Researcher: The target is a bacterial CarD family transcriptional regulator: MYMFGIGDLAVYPGYGVGKIVDIETKEICGSMTEFLAIELIENGSKLFVPKAAAKSKGLRPIIGEDEVENILTVLQTERTAKEKKLDTQTWNRRHREYMEKIKTGSVIEIAQVMRDLYILQGEKELSSGEKNMLDQAKGLLVREVSIATNTDESEVEEEIRSVFISPSAEMPEAQI

The starting nanobody, numbered sequentially along its chain, is: EVQLVESGGGLVQAGGSLRLSCVASGITSSTKKMAWYRQPPGNERDWVATIGKLTTRYADSVKGRFTVSRDNAKNTLYLQMNSLEPEDTATYYCWDSDTKIWGQGTLVTVSS

The predicted pose of the binder on its target:
Amino acid sequence: MYMFGIGDLAVYPGYGVGKIVDIETKEICGSMTEFLAIELIENGSKLFVPKAAAKSKGLRPIIGEDEVENILTVLQTERTAKEKKLDTQTWNRRHREYMEKIKTGSVIEIAQVMRDLYILQGEKELSSGEKNMLDQAKGLLVREVSIATNTDESEVEEEIRSVFISPSAEMPEAQI
Amino acid sequence: EVQLVESGGGLVQAGGSLRLSCVASGITSSTKKMAWYRQPPGNERDWVATIGKLTTRYADSVKGRFTVSRDNAKNTLYLQMNSLEPEDTATYYCWDSDTKIWGQGTLVTVSS
Repeated sequence: MYMFGIGDLAVYPGYGVGKIVDIETKEICGSMTEFLAIELIENGSKLFVPKAAAKSKGLRPIIGEDEVENILTVLQTERTAKEKKLDTQTWNRRHREYMEKIKTGSVIEIAQVMRDLYILQGEKELSSGEKNMLDQAKGLLVREVSIATNTDESEVEEEIRSVFISPSAEMPEAQI
Repeated sequence: EVQLVESGGGLVQAGGSLRLSCVASGITSSTKKMAWYRQPPGNERDWVATIGKLTTRYADSVKGRFTVSRDNAKNTLYLQMNSLEPEDTATYYCWDSDTKIWGQGTLVTVSS
């Protein structure tokens, strides 16, 4: 059972990493209800979540090393035929599927969205909708992995991106 | 100044193993990404393996036979090479992403 206190980091599905900045007790319909005040790291926005509903809403702690390894495994694993088939669908269908995965708060499902879009980026220039979706998935996943591994976001992003570049592109550029 | 010095190369029979080391001197902090490359006689330098803070990656030709690792306390990069084949014959170089410096290389010769 998760125990969240002031100063703790937590992940709220679809919104990303936030910090518990306050715990407030308020009267709602004659009952005293505790709320977690969560300040999102990305933009400083505050969310208020009833403490009793936190688990059912999917609020969770930062992932551990085992889950980071699972994410990296997913990114490096060849997609199934079913997964590849989504690439041929319309953007409206793909957008809906990707948004559903992001809303779960599952780091594995977010990684699958990133994998799809990084693979596609290697094949063509992404549309503006595809770029926005990749940026959204990156913002959620890279930030959490960065915190979980104490690694700069730019380093995390570069290591993830390098999974999808060709071996010939691994050669260092010539000196200036 | 920063230097990378490879060692551990030599002559080995096919099916054998070697462990290469690359010692980095003059570095004051952990290196983000290091890599092994090789240059077969008369050919261009090819990528072999990369180790970053999060991932390791291998060229298809060495997957399952080679393992890259490092010891940050000793500033040393390793390449364990197993099941060596004559086509693995090359000069092996290490490379550091922070300094963009190459080592001087260590020769590996695999005889049939």

Modeller: Every structure and binding outcome here is computed, not measured.

Researcher: The first mutant changes binder CDR2 with G52->P, K53->H and T55->Y. G52 grazes target E159, K53 forms a salt bridge with E155, and T55 touches L72 and hydrogen-bonds to E159. Is the effect on affinity positive, negative or null?

Modeller: Strongly negative, the prediction says, with no reliable pose. Proline may distort the loop, but the changes cannot be separated. The starting design remains the template, our best so far.

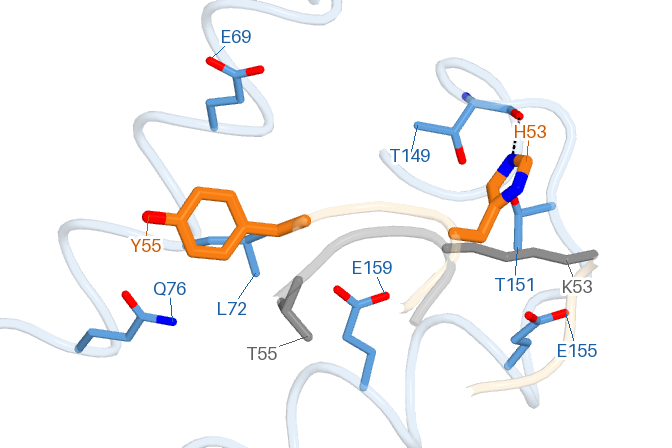
T55->Y and K53->H near target L72, E155 and E159, with old side chains gray, new ones orange and target residues blue. Here and below, any dashes link polar atoms that lie close in one sampled model; the text counts only contacts that most of the models share.

Researcher: What about K53->E, L54->S, T55->I and T56->S, all in CDR2? Binder L54 lies against target T149, V156 and E159, while T56 brushes Q76. Worth it?

Modeller: Probably not; predicted binding collapses, leaving no trustworthy pose. Glutamate may repel target E155, and serine at 54 offers little nonpolar surface.

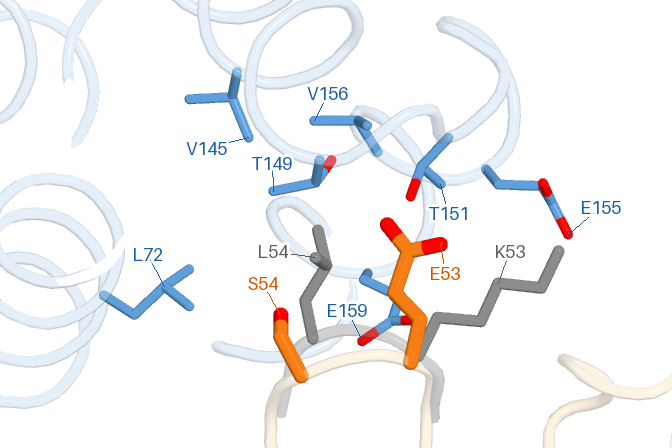
L54->S and K53->E near target T149, E155 and V156, overlaid on the template's pose.

Researcher: Next come T50->S, T55->K, R57->K and W95->L. Binder T50 grazes target E170. R57 pairs with E170, touches V163 and hydrogen-bonds to the S162 backbone. W95, in CDR3, rests on P172. What happens to binding?

Modeller: It is predicted to become much weaker. With no dependable pose, contacts cannot show which change matters.

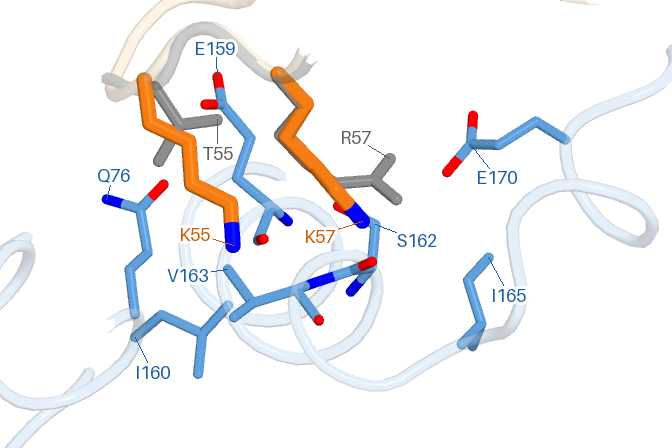
R57->K and T55->K near target E159, S162 and E170, overlaid on the template's pose.

Researcher: L54->T, T55->I and R57->N alter the binder's contacts with target V156, E159 and E170. Does this mutant retain, exceed or fall short of the template's binding?

Modeller: It falls far short in the prediction and finds no convincing pose. Isoleucine lacks threonine's hydroxyl and asparagine lacks arginine's charge, either of which could contribute.

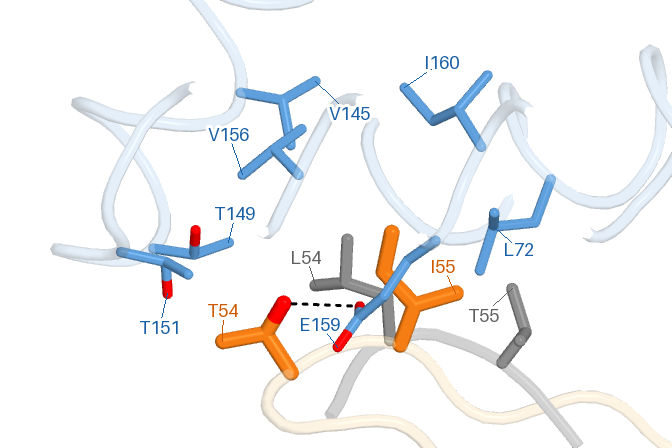
L54->T and T55->I near target L72, V156 and E159.

Researcher: Binder K33, in CDR1, only skims target E158. Does K33->R affect affinity?

Modeller: Essentially no effect is predicted. Arginine forms salt bridges with target E158 and E170 and touches S162, while binder R57 loses its packing there. The cost of stripping water from charged groups may offset the new pairs. The template keeps lysine.

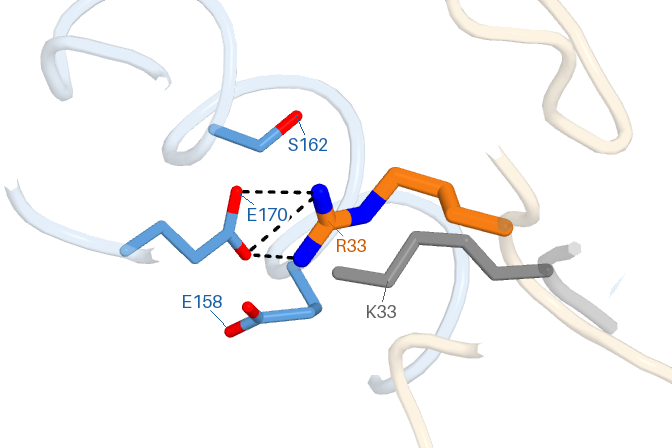
K33->R near target E158, S162 and E170.

Researcher: Is L54->V alone worthwhile, where the binder's leucine meets target T149, V156 and E159?

Modeller: Not for binding; little change is expected. Valine keeps those partners and the backbone hydrogen bond to E159, and adds T151. A smaller hydrophobic side chain seems adequate, but it isn't adopted.

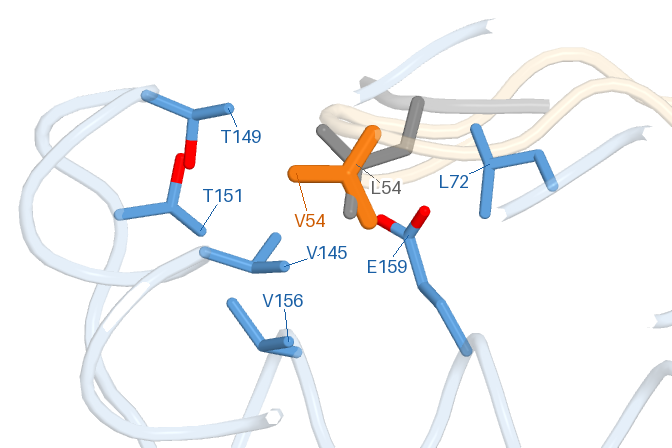
L54->V near target T149, T151, V156 and E159.

Researcher: Take S29->F, T31->S, R57->K and S97->A. Of these binder residues, only R57 steadily contacts the target, at S162, V163 and E170. What is the consequence?

Modeller: Predicted binding weakens. Lysine retains the E170 salt bridge and bonds to the S162 and I165 backbones, but stops packing on S162 and V163. Charge alone may not replace arginine's broad, flat tip, though the other changes could also affect loop shape.

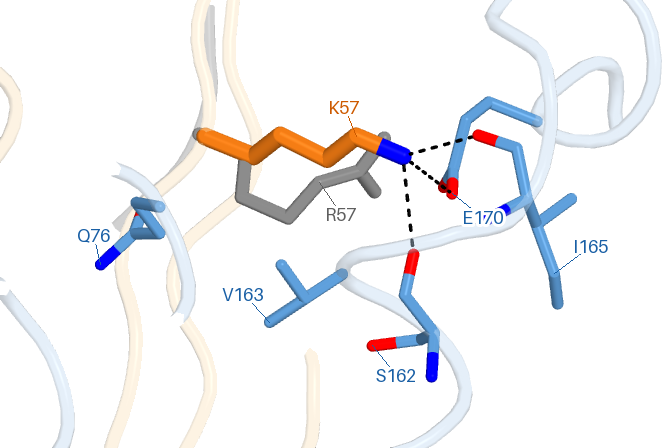
R57->K near target S162, V163, I165 and E170.

Researcher: How do S30->D, K32->P, T55->N and R57->Q compare with the template? Binder S30 has no steady partner, K32 pairs with target E155, T55 bonds to E159, and R57 pairs with E170.

Modeller: The mutant is predicted to fall short. N55 and Q57 hydrogen-bond to target Q76 and S162 respectively, but the salt bridges from 32 and 57 vanish, as does the side-chain bond from 55 to E159. These losses together may outweigh the gains.

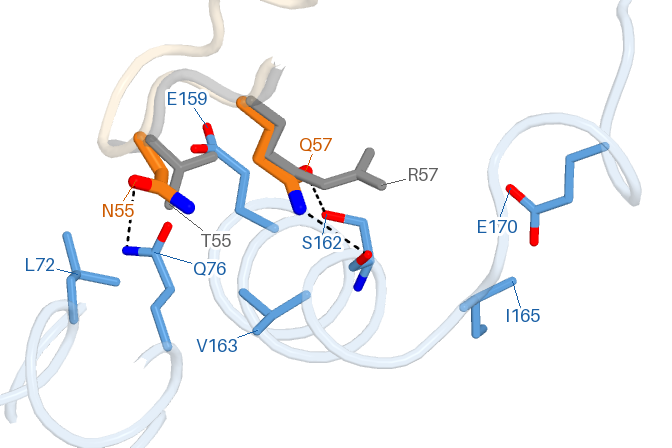
R57->Q and T55->N near target Q76, E159, S162 and E170.

Researcher: With binder L54 nestled against target T149, V156 and E159, is L54->M positive, negative or null?

Modeller: Negative, by prediction. Methionine keeps V156 and E159 but trades T149 for L72. Its flexible, unbranched chain may fit this patch less snugly.

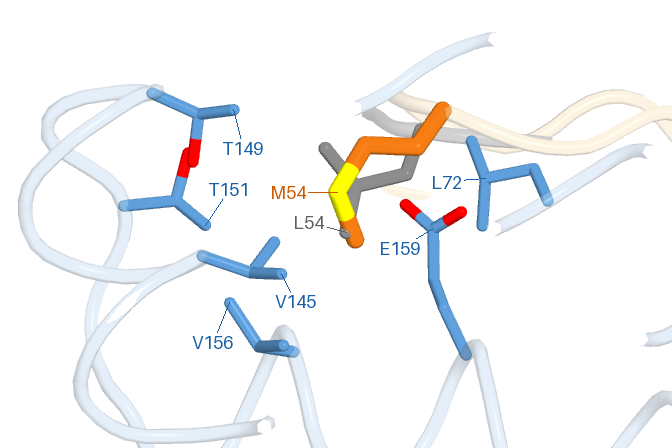
L54->M near target L72, T149 and V156.

Researcher: Are K32->S, L54->H, T55->G and T56->K worth making? The old binder residues meet target E155, V156, E159 and, lightly, Q76, respectively.

Modeller: Probably not; a steep fall in binding is predicted, with no credible pose. A more polar residue at 54 and no side chain at 55 might loosen CDR2's grip, though neither is isolated.

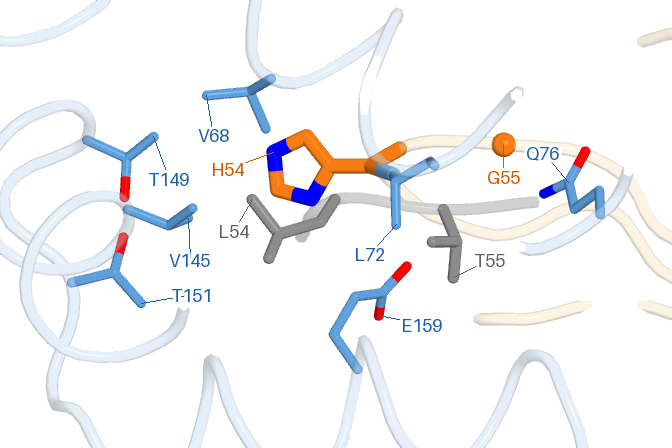
L54->H and T55->G near target L72, T149 and E159.

Researcher: What does R57->S do by itself, given the binder arginine's contacts with target S162, V163 and E170?

Modeller: Modelled binding becomes weaker. Serine makes no lasting contact, and binder Y37 loses its bond to the E170 backbone. Position 57 probably needs enough length to reach the target.

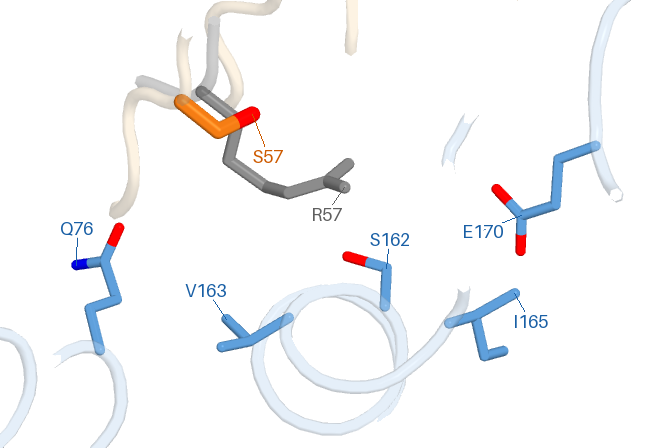
R57->S near target S162, V163 and E170.

Researcher: L54->Y puts a phenol where binder leucine meets target T149, V156 and E159. Does it retain the template's binding?

Modeller: It is predicted to fall far short, without a reliable pose. Tyrosine's hydroxyl may lack a partner in this largely nonpolar patch, but no contacts are available to confirm that.

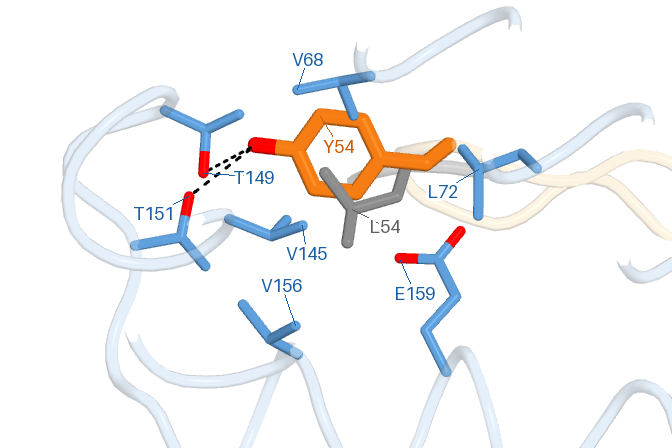
L54->Y near target V68, T149 and V156.

Researcher: And L54->I, against the same target T149, V156 and E159: which way does affinity go?

Modeller: The predicted effect is positive, and this becomes the template. Isoleucine has the same partners and backbone bond, so contacts don't explain the gain. Perhaps branching nearer the backbone steadies the loop while preserving leucine's bulk.

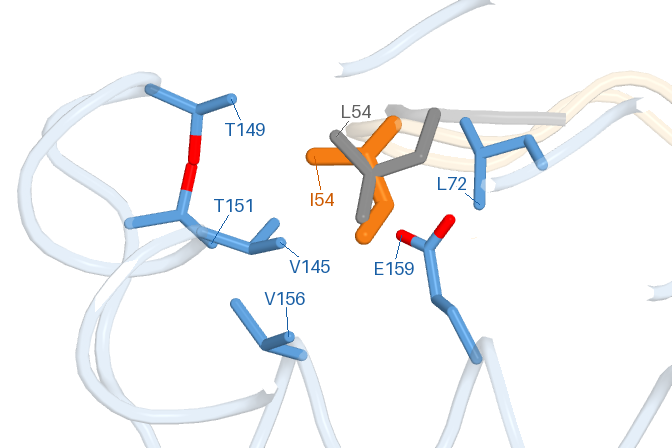
L54->I near target T149, V156 and E159.

Researcher: Now consider G52->M, T55->Q, R57->Q and W95->L. Binder G52 skims target E159, T55 meets L72 and E159, R57 spans S162, V163 and E170, and W95 touches P172. Worth it?

Modeller: Probably, yes. A gain in binding is predicted, and all these changes join the template. M52 packs on target E159, while Q55 keeps L72 and hydrogen-bonds to Q76 and to both the side chain and backbone of E159. Glutamine's reach and ability to donate and accept bonds may suit that spot. Q57 bonds to S162, binder K33 takes over the E170 salt bridge, and L95 still touches P172. No single change can claim the credit.

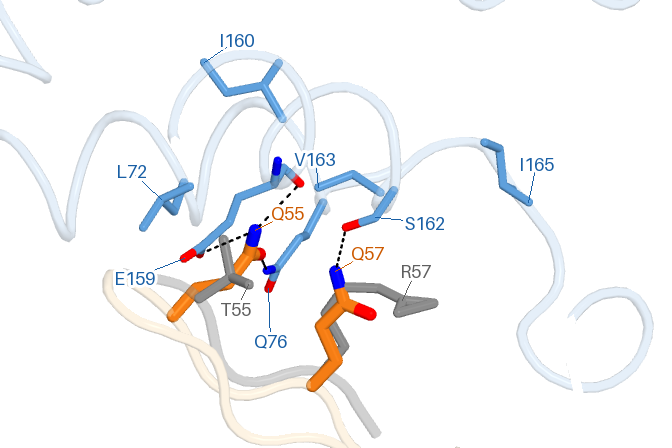
T55->Q and R57->Q near target L72, Q76, E159 and S162.

Researcher: What follows from K53->R, I54->M, Q55->L and Q57->F? In this template, binder K53 and I54 both touch target T151, I54 also meets T149, Q55 bonds to Q76 and E159, and Q57 to S162.

Modeller: Much weaker binding is predicted, so the template stands. R53 bonds to target T151 and F57 packs on S162, V163 and P167. However, L55 and F57 cannot make glutamine's side-chain hydrogen bonds, and M54 loses T149 and T151. The added nonpolar contact apparently doesn't compensate.

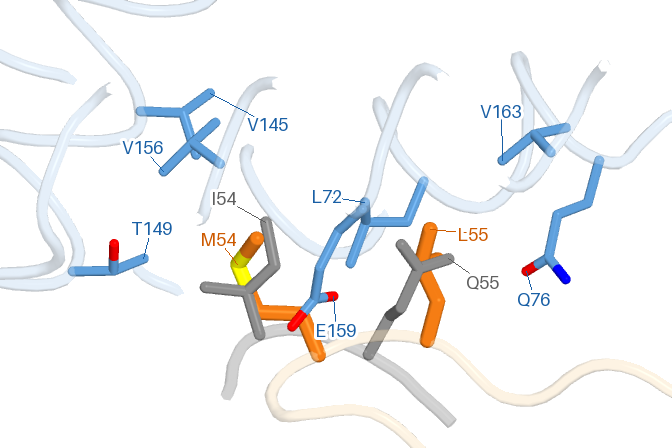
Q55->L and I54->M near target Q76, T149, V156 and E159.

Researcher: Does K53->S, I54->P, L95->M and K100->G together match the template? The backbones of binder K53 and I54 bond to target E159, while L95 and K100 in CDR3 rest on P172.

Modeller: This mutant falls far short in predicted binding, and its pose is uncertain. Proline has no backbone NH to offer E159, one plausible cause among several.

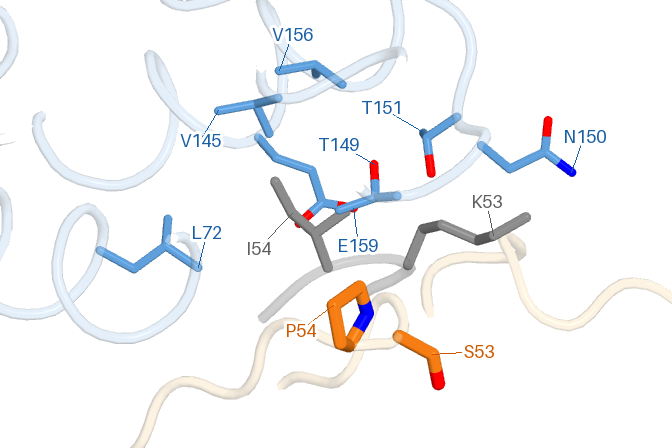
I54->P and K53->S near target T151 and E159, overlaid on the template's pose.

Researcher: Consider K32->P, I54->F and I101->R. Binder K32 pairs with target E155, I54 touches T149, T151 and E159, and I101 in CDR3 grazes Q175. Is the effect positive, negative or null?

Modeller: Positive, the prediction says, making this the template. F54 keeps those partners and reaches target V68, perhaps filling the patch without tyrosine's hydroxyl. P32 gives up the salt bridge, but binder T31 now bonds to E155. K33 switches from E170 to E158, close to the like-charged R161, and R101 still only brushes Q175. The gain belongs to the changes as a group.

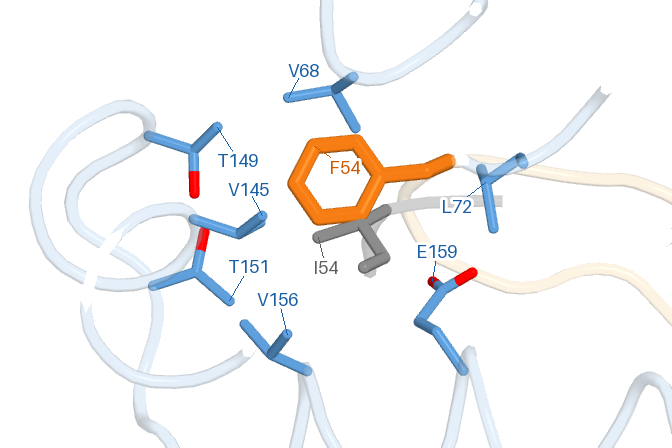
I54->F near target V68, T149, T151 and E159.

Researcher: Which design is best overall?

Modeller: That last mutant, predicted to bind far better than the start, with moderate confidence in its interface: EVQLVESGGGLVQAGGSLRLSCVASGITSSTPKMAWYRQPPGNERDWVATIMKFQTQYADSVKGRFTVSRDNAKNTLYLQMNSLEPEDTATYYCLDSDTKRWGQGTLVTVSS

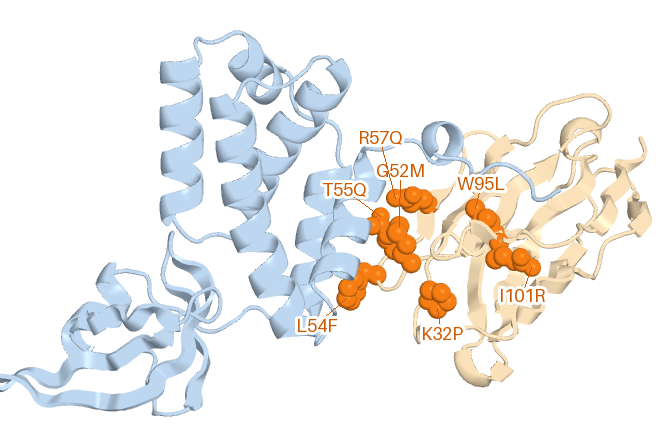
The final complex, with the target pale blue, the binder pale orange and side chains that differ from the start as orange spheres.

Researcher: What does this target want from a binder?

Modeller: The predictions favor CDR2 wrapped around target E159, with backbone hydrogen bonds from binder 53 and 54. Position 54 suits a hydrophobic side chain facing target T149 and T151: isoleucine helps alone, and phenylalanine appears in the best combination. Long, polar side chains suit 55, facing target Q76 and E159, and 57, facing S162. Glutamine serves at both, alongside methionine at 52.

Binder T31 and K33 supply polar partners for target E155 and E158, though extra salt bridges don't guarantee a predicted gain. Framework residues Y37, R45, W47 and W102, with L95 and K100, cover the target's tail around P167, M171 and P172.

The predictions argue against tyrosine or methionine at 54 and serine at 57. Proline or polar residues at 54, and purely nonpolar ones at 55, also look risky, although they appear only in combinations.